# Binding the helical face of a DUF6809 protein

A glycine, the one residue without a side chain, left the backbone exposed among bulky phenylalanines and methionines on our target, a DUF6809 family protein from Lachnospiraceae. Every structure and binding outcome here came from a predictive model, and none from an experiment.

Target sequence: MKSILLELFQGEIAPLDRYKVILKEYKEQWESTMKSENSFVRKLDEPLREEFEKLMDDHFDLIPLEMSDVFAEGFRIGARMMVESLWDKDSNEPEGLL

Starting binder: SNDKDRDKLILAALEYWYEIFENQYEEVEINVERFKIFLEIRKEWSGGKETEHIEKLEENIKELEDLLDIMEDFMDAIKEMIEEVKERLAS

Predicted starting complex, target first:
């Protein structure tokens, strides 16, 4: 059993600074990728348009599922931190590091 | 003993929680923008007629936008808690 607050202070939970760097790089690549996608997609004629729409529907269906799962995990992490932060000083508490 | 030290832990946890959602929110927004660009393309291809592909993409956009709304509500609540803790620490 390891405190999630201890994991945060020891840097064992992914550092937020690293997330910000990853997200910034993702946004820069995103802009380049979207320009390329837009240019390519606009060149398509039938039957490739229909084939592309069918292919992309599978990808579009996947994204909301992934985003919802990521949100749920972020919620669980924060909820654990709140529970640990609000825990009373009980003589029966597990070994603490504060 | 429990007041100031506990409030410092709570504040750190709340600020970390807020940043998690802030980063996730931005990631969802990026996907909404991408989906809307493709929706525009599909509408151009269909001459403005509603198609099964357009309907599916509109539904997926709606799901992501609903998630953004949920995230905004949680982020607003967390921000209020942060301000309350900061006020207690300053007193």
């Amino acid at each position: 059993m390891k405190s999630i607050l201890l994991e945060l202070f020891q840097g064992e939970i992914a550092p937020l600074d690293r997330y910000k760097v990853i997200l910034k790089e993702y946004k820069e690549q995103w802009e380049s990728t979207m320009k390329s996608e837009n240019s390519f997609v606009r060149k398509l004629d039938e039957p490739l348009r229909e084939e592309f729409e069918k292919l992309m529907d599978d990808h579009f269906d996947l994204i909301p599922l992934e985003m919802s799962d990521v949100f749920a995990e972020g919620f669980r992490i924060g909820a654990r931190m709140m529970v640990e932060s609000l825990w009373d000083k009980d003589s029966n508490e597990p070994e603490g590091l504060l | 003993s429990n007041d100031k030290d506990r409030d410092k832990l709570i504040l750190a946890a709340l600020e970390y929680w807020y940043e998690i959602f802030e980063n996730q929110y931005e990631e969802v927004e990026i996907n909404v923008e991408r989906f809307k660009i493709f929706l525009e393309i599909r509408k151009e291809w269909s001459g403005g007629k509603e198609t099964e592909h357009i309907e599916k993409l509109e539904e997926n956009i709606k799901e992501l936008e609903d998630l953004l709304d949920i995230m905004e509500d949680f982020m607003d609540a967390i921000k209020e808690m942060i301000e309350e803790v900061k006020e207690r620490l300053a007193s």

The 91-residue minibinder met the target with two helices. Its Trp17 hydrogen-bonded to the backbone of that glycine, Gly74. Each variant was built on and compared with the parent sequence, meaning the best design up to that point.

## 1. Position 14

Changing leucine 14 to valine was predicted to be neutral. Both side chains, on the binder's first helix, rested against target Met82, so a smaller hydrophobic group apparently sufficed. The starting binder remained the parent sequence.

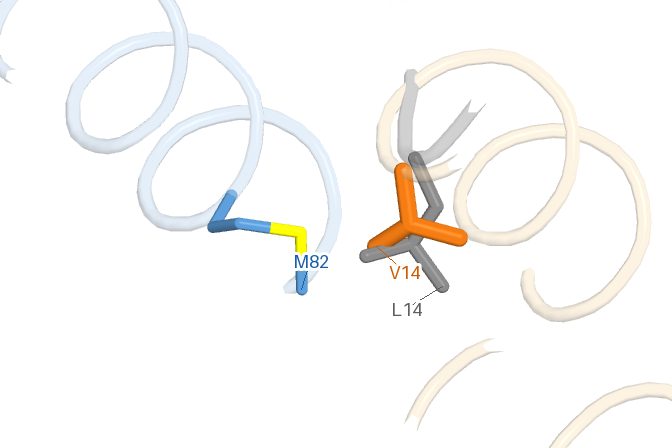
Leucine 14 to valine beside target Met82, with the old side chain gray, the new one orange and the target's residues blue. These views use one predicted model apiece and draw its polar contacts as dashes; the discussion ignores those that don't recur across predictions.

## 2. Positions 42 and 64

With arginine 42 to valine and leucine 64 to phenylalanine, the modelled interface deteriorated sharply. The arginine had formed salt bridges with target Glu53 and Asp57, whereas the short, uncharged valine merely touched Glu53. On the second helix, phenylalanine kept leucine's contacts with target Pro64 and Met67. Lost charge pairing seemed the likelier cause, though neither mutation was tested alone. Both were dropped.

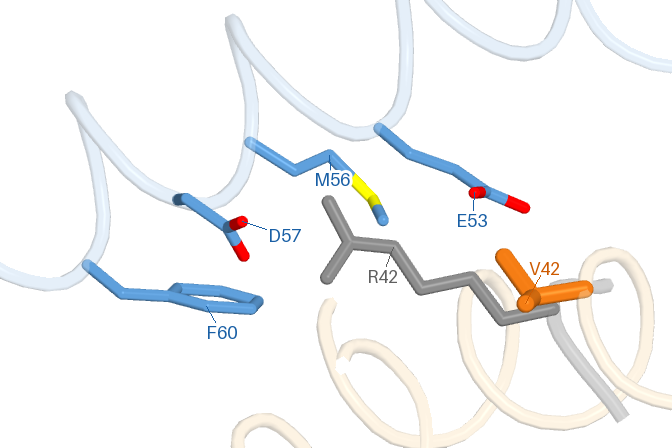
Arginine 42 to valine, with target Glu53, Met56, Asp57 and Phe60.

## 3. Positions 17 and 38

Tryptophan 17 to phenylalanine, together with phenylalanine 38 to methionine, gave much lower predicted affinity. The smaller ring at 17, lacking tryptophan's NH, lost the hydrogen bond to target Gly74 and no longer reached Ala79 or Met82. Methionine at 38 kept most of the old neighbours but lost target Met34. Either loss could have mattered, and the parent sequence stood.

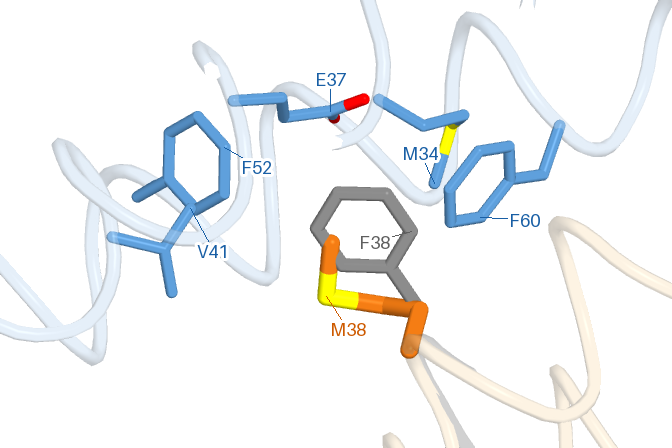
Phenylalanine 38 to methionine among target Met34, Glu37, Val41, Phe52 and Phe60.

## 4. Positions 12 and 16

Alanine 12 to isoleucine and tyrosine 16 to arginine were together predicted to be harmless. Isoleucine reached target Phe9, where alanine had made no lasting contact. Arginine still lay against target Leu8 and Met81, but gave up Leu16 and a hydrogen bond to the Ala14 backbone. Gains and losses may have cancelled, and neither mutation was kept.

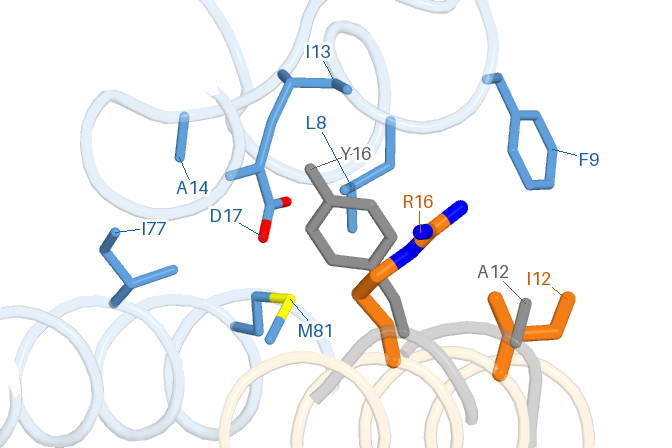
Tyrosine 16 to arginine and alanine 12 to isoleucine, near target Leu8, Phe9, Ala14 and Met81.

## 5. Position 74

The modelled interaction held steady after phenylalanine 74 to tyrosine. Either ring on the second helix met target Phe71 and Phe75, and the added hydroxyl found no hydrogen-bond partner on the target. The parent sequence kept phenylalanine.

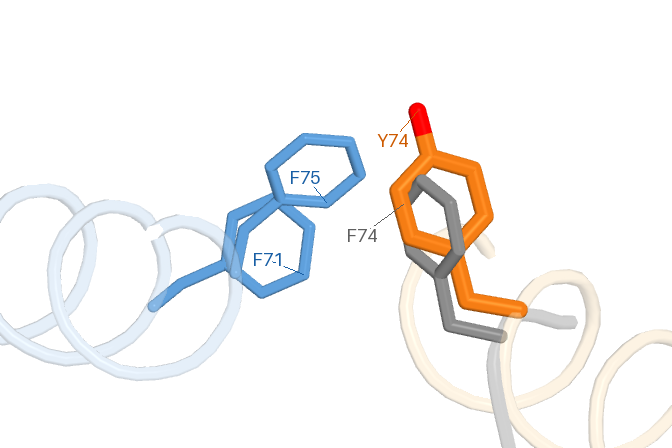
Phenylalanine 74 to tyrosine beside target Phe71 and Phe75.

## 6. Positions 9 and 12

Leucine 9 to tyrosine with alanine 12 to arginine left predicted affinity about the same. Both new side chains touched target Phe9, as leucine had, while binder Tyr16 lost its hydrogen bond to target Ala14. This stretch seemed to accept larger residues without rewarding them, and the variant was set aside.

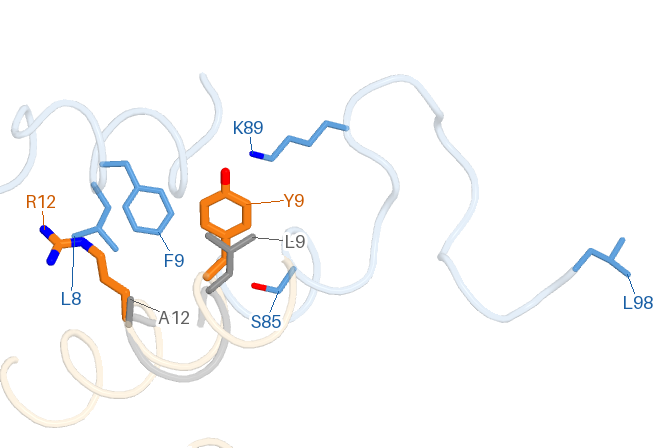
Leucine 9 to tyrosine and alanine 12 to arginine, near target Leu8, Phe9 and Ser85.

## 7. Position 35

With phenylalanine 35 to valine, the modelled interface improved. The ring had contacted target Phe60 and Ile63, while valine touched only Phe60. Further along the first helix, binder Ile20 gained target Leu16, binder Gln24 gained target Tyr19, and binder Asn23 hydrogen-bonded to target Lys20, although salt bridges to target Lys20 and Lys27 disappeared. Removing bulk may have let the helix settle more comfortably. This variant became the parent sequence.

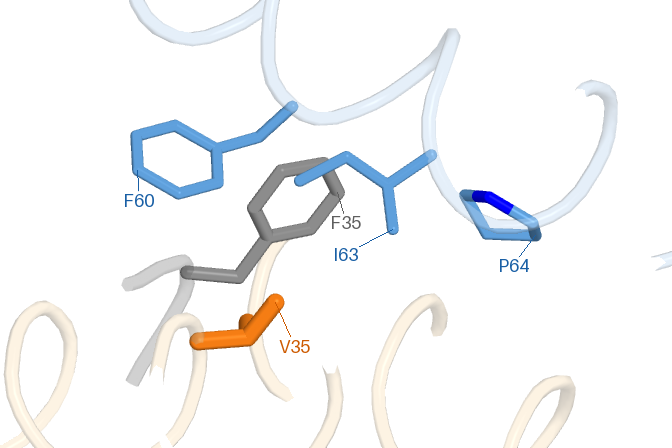
Phenylalanine 35 to valine, with target Phe60, Ile63 and Pro64.

## 8. Positions 45 and 63

Tryptophan 45 to phenylalanine plus glutamate 63 to arginine was predicted to be neutral. The ring at 45 traded target Val41 for Arg49. Position 63 touched target Pro64 whether negative or positive, suggesting that its charge mattered little. Neither mutation was carried forward.

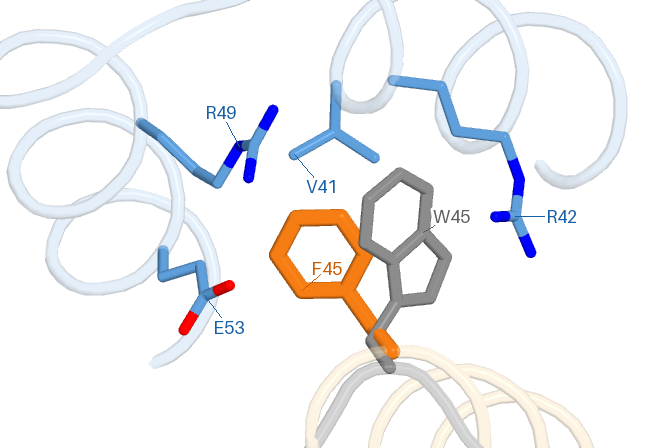
Tryptophan 45 to phenylalanine among target Val41, Arg42, Arg49 and Glu53.

## 9. Position 67

Leucine 67 to glutamine was predicted to be strongly deleterious. From the second helix, leucine had nestled against target Met67 and Phe71. Glutamine abandoned both and hydrogen-bonded to target Ser68 and the Pro64 backbone. Such bonds compete with water, and here they probably could not repay the lost hydrophobic packing. Leucine stayed.

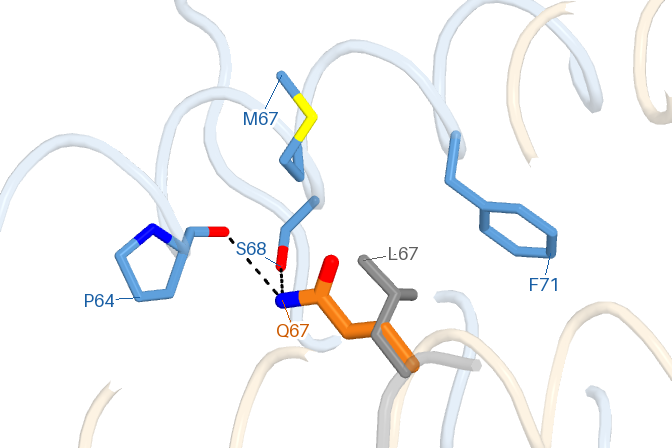
Leucine 67 to glutamine, with target Pro64, Met67, Ser68 and Phe71.

## 10. Positions 24 and 41

After glutamine 24 to glutamate and isoleucine 41 to tyrosine, the modelled interaction got stronger. Glutamate stayed against target Val70, left Tyr19, and hydrogen-bonded to the backbone at Gly74 instead of Val70. Tyrosine touched target Met34 and Asn38, just as isoleucine had. The shifted bond or the broader ring might have helped, but their effects could not be separated. Both joined Val35 in the parent sequence.

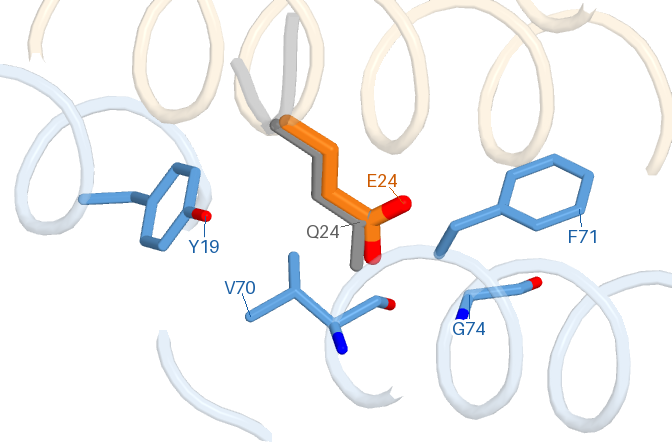
Glutamine 24 to glutamate, with target Tyr19, Val70, Phe71 and Gly74.

## 11. Positions 19 and 31

Glutamate 19 to alanine with asparagine 31 to tyrosine was predicted to be harmful. Alanine scarcely reached target Leu16, on which glutamate had leaned. Tyrosine preserved asparagine's hydrogen bond to target Tyr26 and its contacts with Ile63 and Met67. Either the shortening at 19 or the bulk at 31 could have been responsible, and both were discarded.

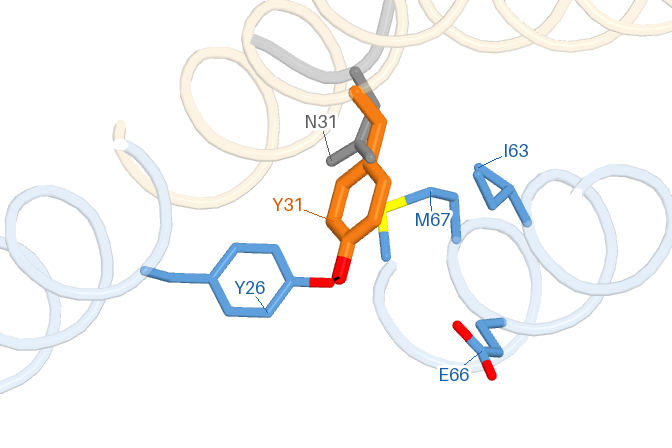
Asparagine 31 to tyrosine among target Tyr26, Ile63, Glu66 and Met67.

## 12. Positions 30 and 31

Pairing isoleucine 30 to methionine with asparagine 31 to tyrosine made the modelled interaction much weaker. Methionine held target Leu23 and Tyr26 but lost Lys27 and Trp30, and this time the new tyrosine made no hydrogen bond to target Tyr26. Two setbacks cast suspicion on a large ring at 31, although it never appeared alone. The parent sequence was unchanged.

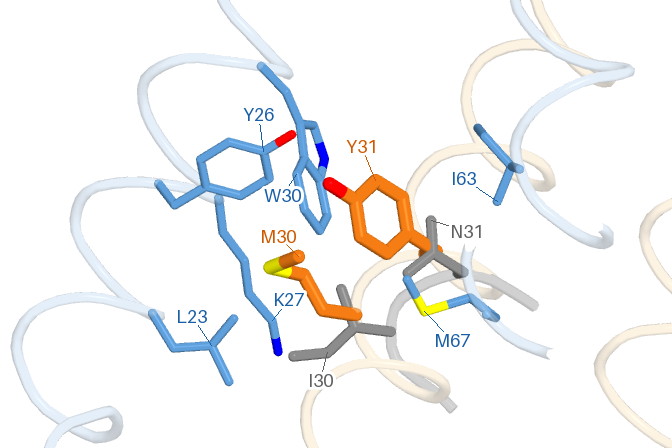
Isoleucine 30 to methionine and asparagine 31 to tyrosine, with target Leu23, Tyr26, Lys27, Trp30, Ile63 and Met67.

## 13. Positions 20 and 41

With isoleucine 20 to valine and tyrosine 41 to histidine, predicted affinity was far lower. Isoleucine had covered target Gly74 and Ile77, whereas valine, one carbon smaller, only grazed the glycine. Histidine retained tyrosine's neighbours, target Met34 and Asn38. A gap over the glycine was a plausible cause, though the more polar ring at 41 could have contributed. Neither mutation was adopted.

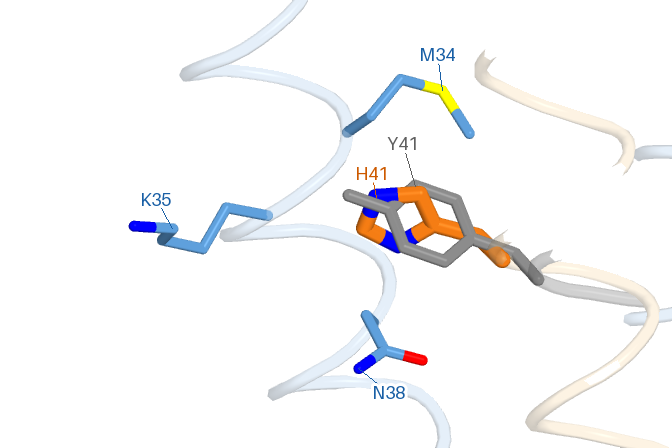
Tyrosine 41 to histidine beside target Met34, Lys35 and Asn38.

## 14. Positions 6 and 23

Arginine 6 to leucine and asparagine 23 to phenylalanine left the modelled interaction about as strong as before. Leucine gave up arginine's backbone hydrogen bond to target Leu86 and touched Lys89. Phenylalanine kept target Tyr19 and exchanged Lys20 for Leu23. These looked like even trades, and the parent sequence stood.

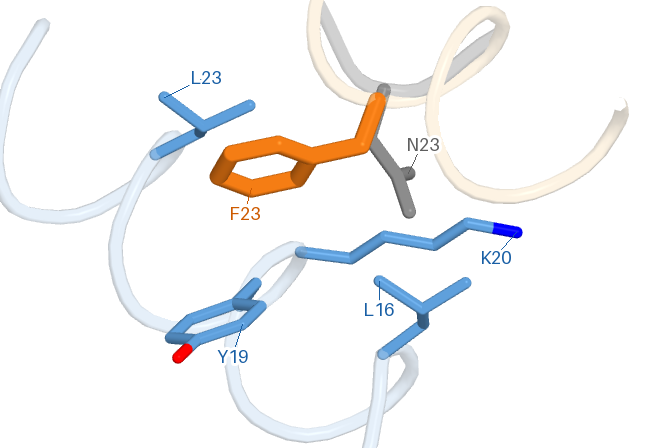
Asparagine 23 to phenylalanine, with target Leu16, Tyr19, Lys20 and Leu23.

## 15. Positions 24 and 42

When glutamate 24 to methionine came with arginine 42 to tyrosine, the modelled interface deteriorated. Methionine touched target Val70 and Gly74 without the backbone hydrogen bond. Tyrosine hydrogen-bonded to target Asp57 and the Glu53 backbone but, being uncharged, could not replace the salt bridges. Either polar loss might explain the result, and the variant was dropped.

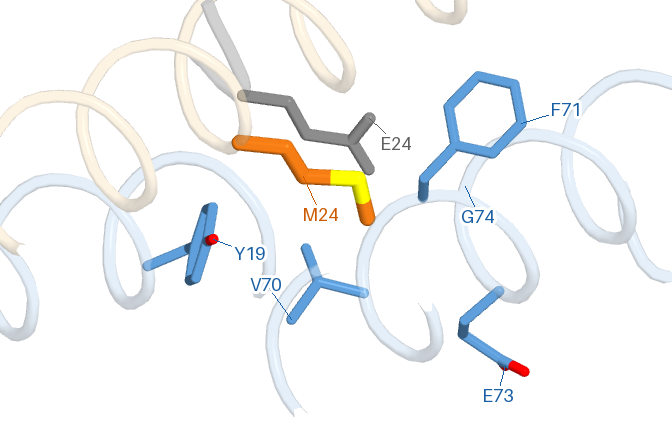
Glutamate 24 to methionine, with target Tyr19, Val70, Phe71, Glu73 and Gly74.

## 16. Positions 6 and 27

Arginine 6 to methionine plus glutamate 27 to methionine was predicted to be harmless. Position 6 left target Leu86 and only brushed Ser85. Position 27 lost target Val70 and a hydrogen bond to Tyr19, kept Leu23 and Met67, and gained Tyr26. The lost hydrogen bonds appeared dispensable in this combination, but neither mutation was kept.

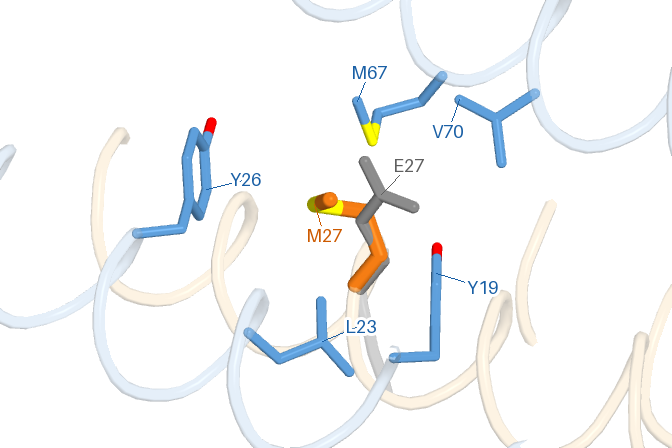
Glutamate 27 to methionine among target Tyr19, Leu23, Tyr26, Met67 and Val70.

## What the predictions favored

The best design was variant 10, which carried phenylalanine 35 to valine, glutamine 24 to glutamate and isoleucine 41 to tyrosine. Its modelled interface was far better than the starting one and was predicted with confidence.

Final binder: SNDKDRDKLILAALEYWYEIFENEYEEVEINVERVKIFLEYRKEWSGGKETEHIEKLEENIKELEDLLDIMEDFMDAIKEMIEEVKERLAS

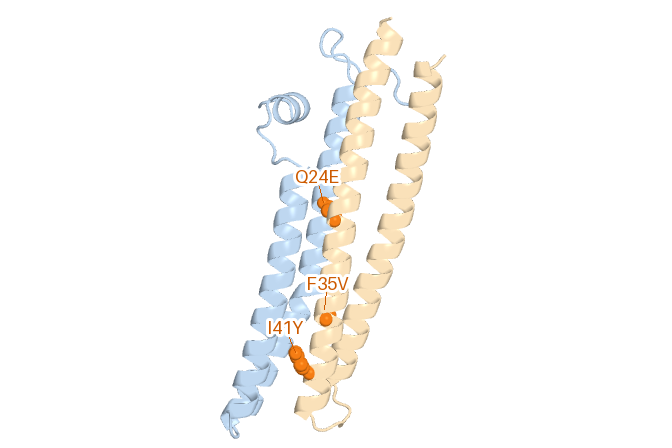
The whole final complex, with the target pale blue, the binder pale orange and the side chains that differ from the start as orange spheres.

The predictions favored a long hydrophobic face with closely fitted side chains. The clearest evidence came from single mutations: binder position 67 preferred leucine to polar glutamine against target Met67 and Phe71, and position 35 preferred compact valine to phenylalanine near target Phe60 and Ile63.

Paired mutations gave more tentative guidance. Around target Gly74, the favored binder had Trp17 and Glu24 bonding to the backbone and Ile20 filling the space above it. Further along, it used branched Ile30, small polar Asn31, aromatic Phe38 and Tyr41, and positive Arg42 facing target Glu53 and Asp57.

Binder positions 6, 9, 12, 14, 16, 23, 27, 45, 63 and 74 tolerated the substitutions tried. The predictions argued against a polar residue at 67 or a bulky ring at 35 and, less certainly, against shrinking 17 or 20, enlarging 31, or removing the positive charge at 42.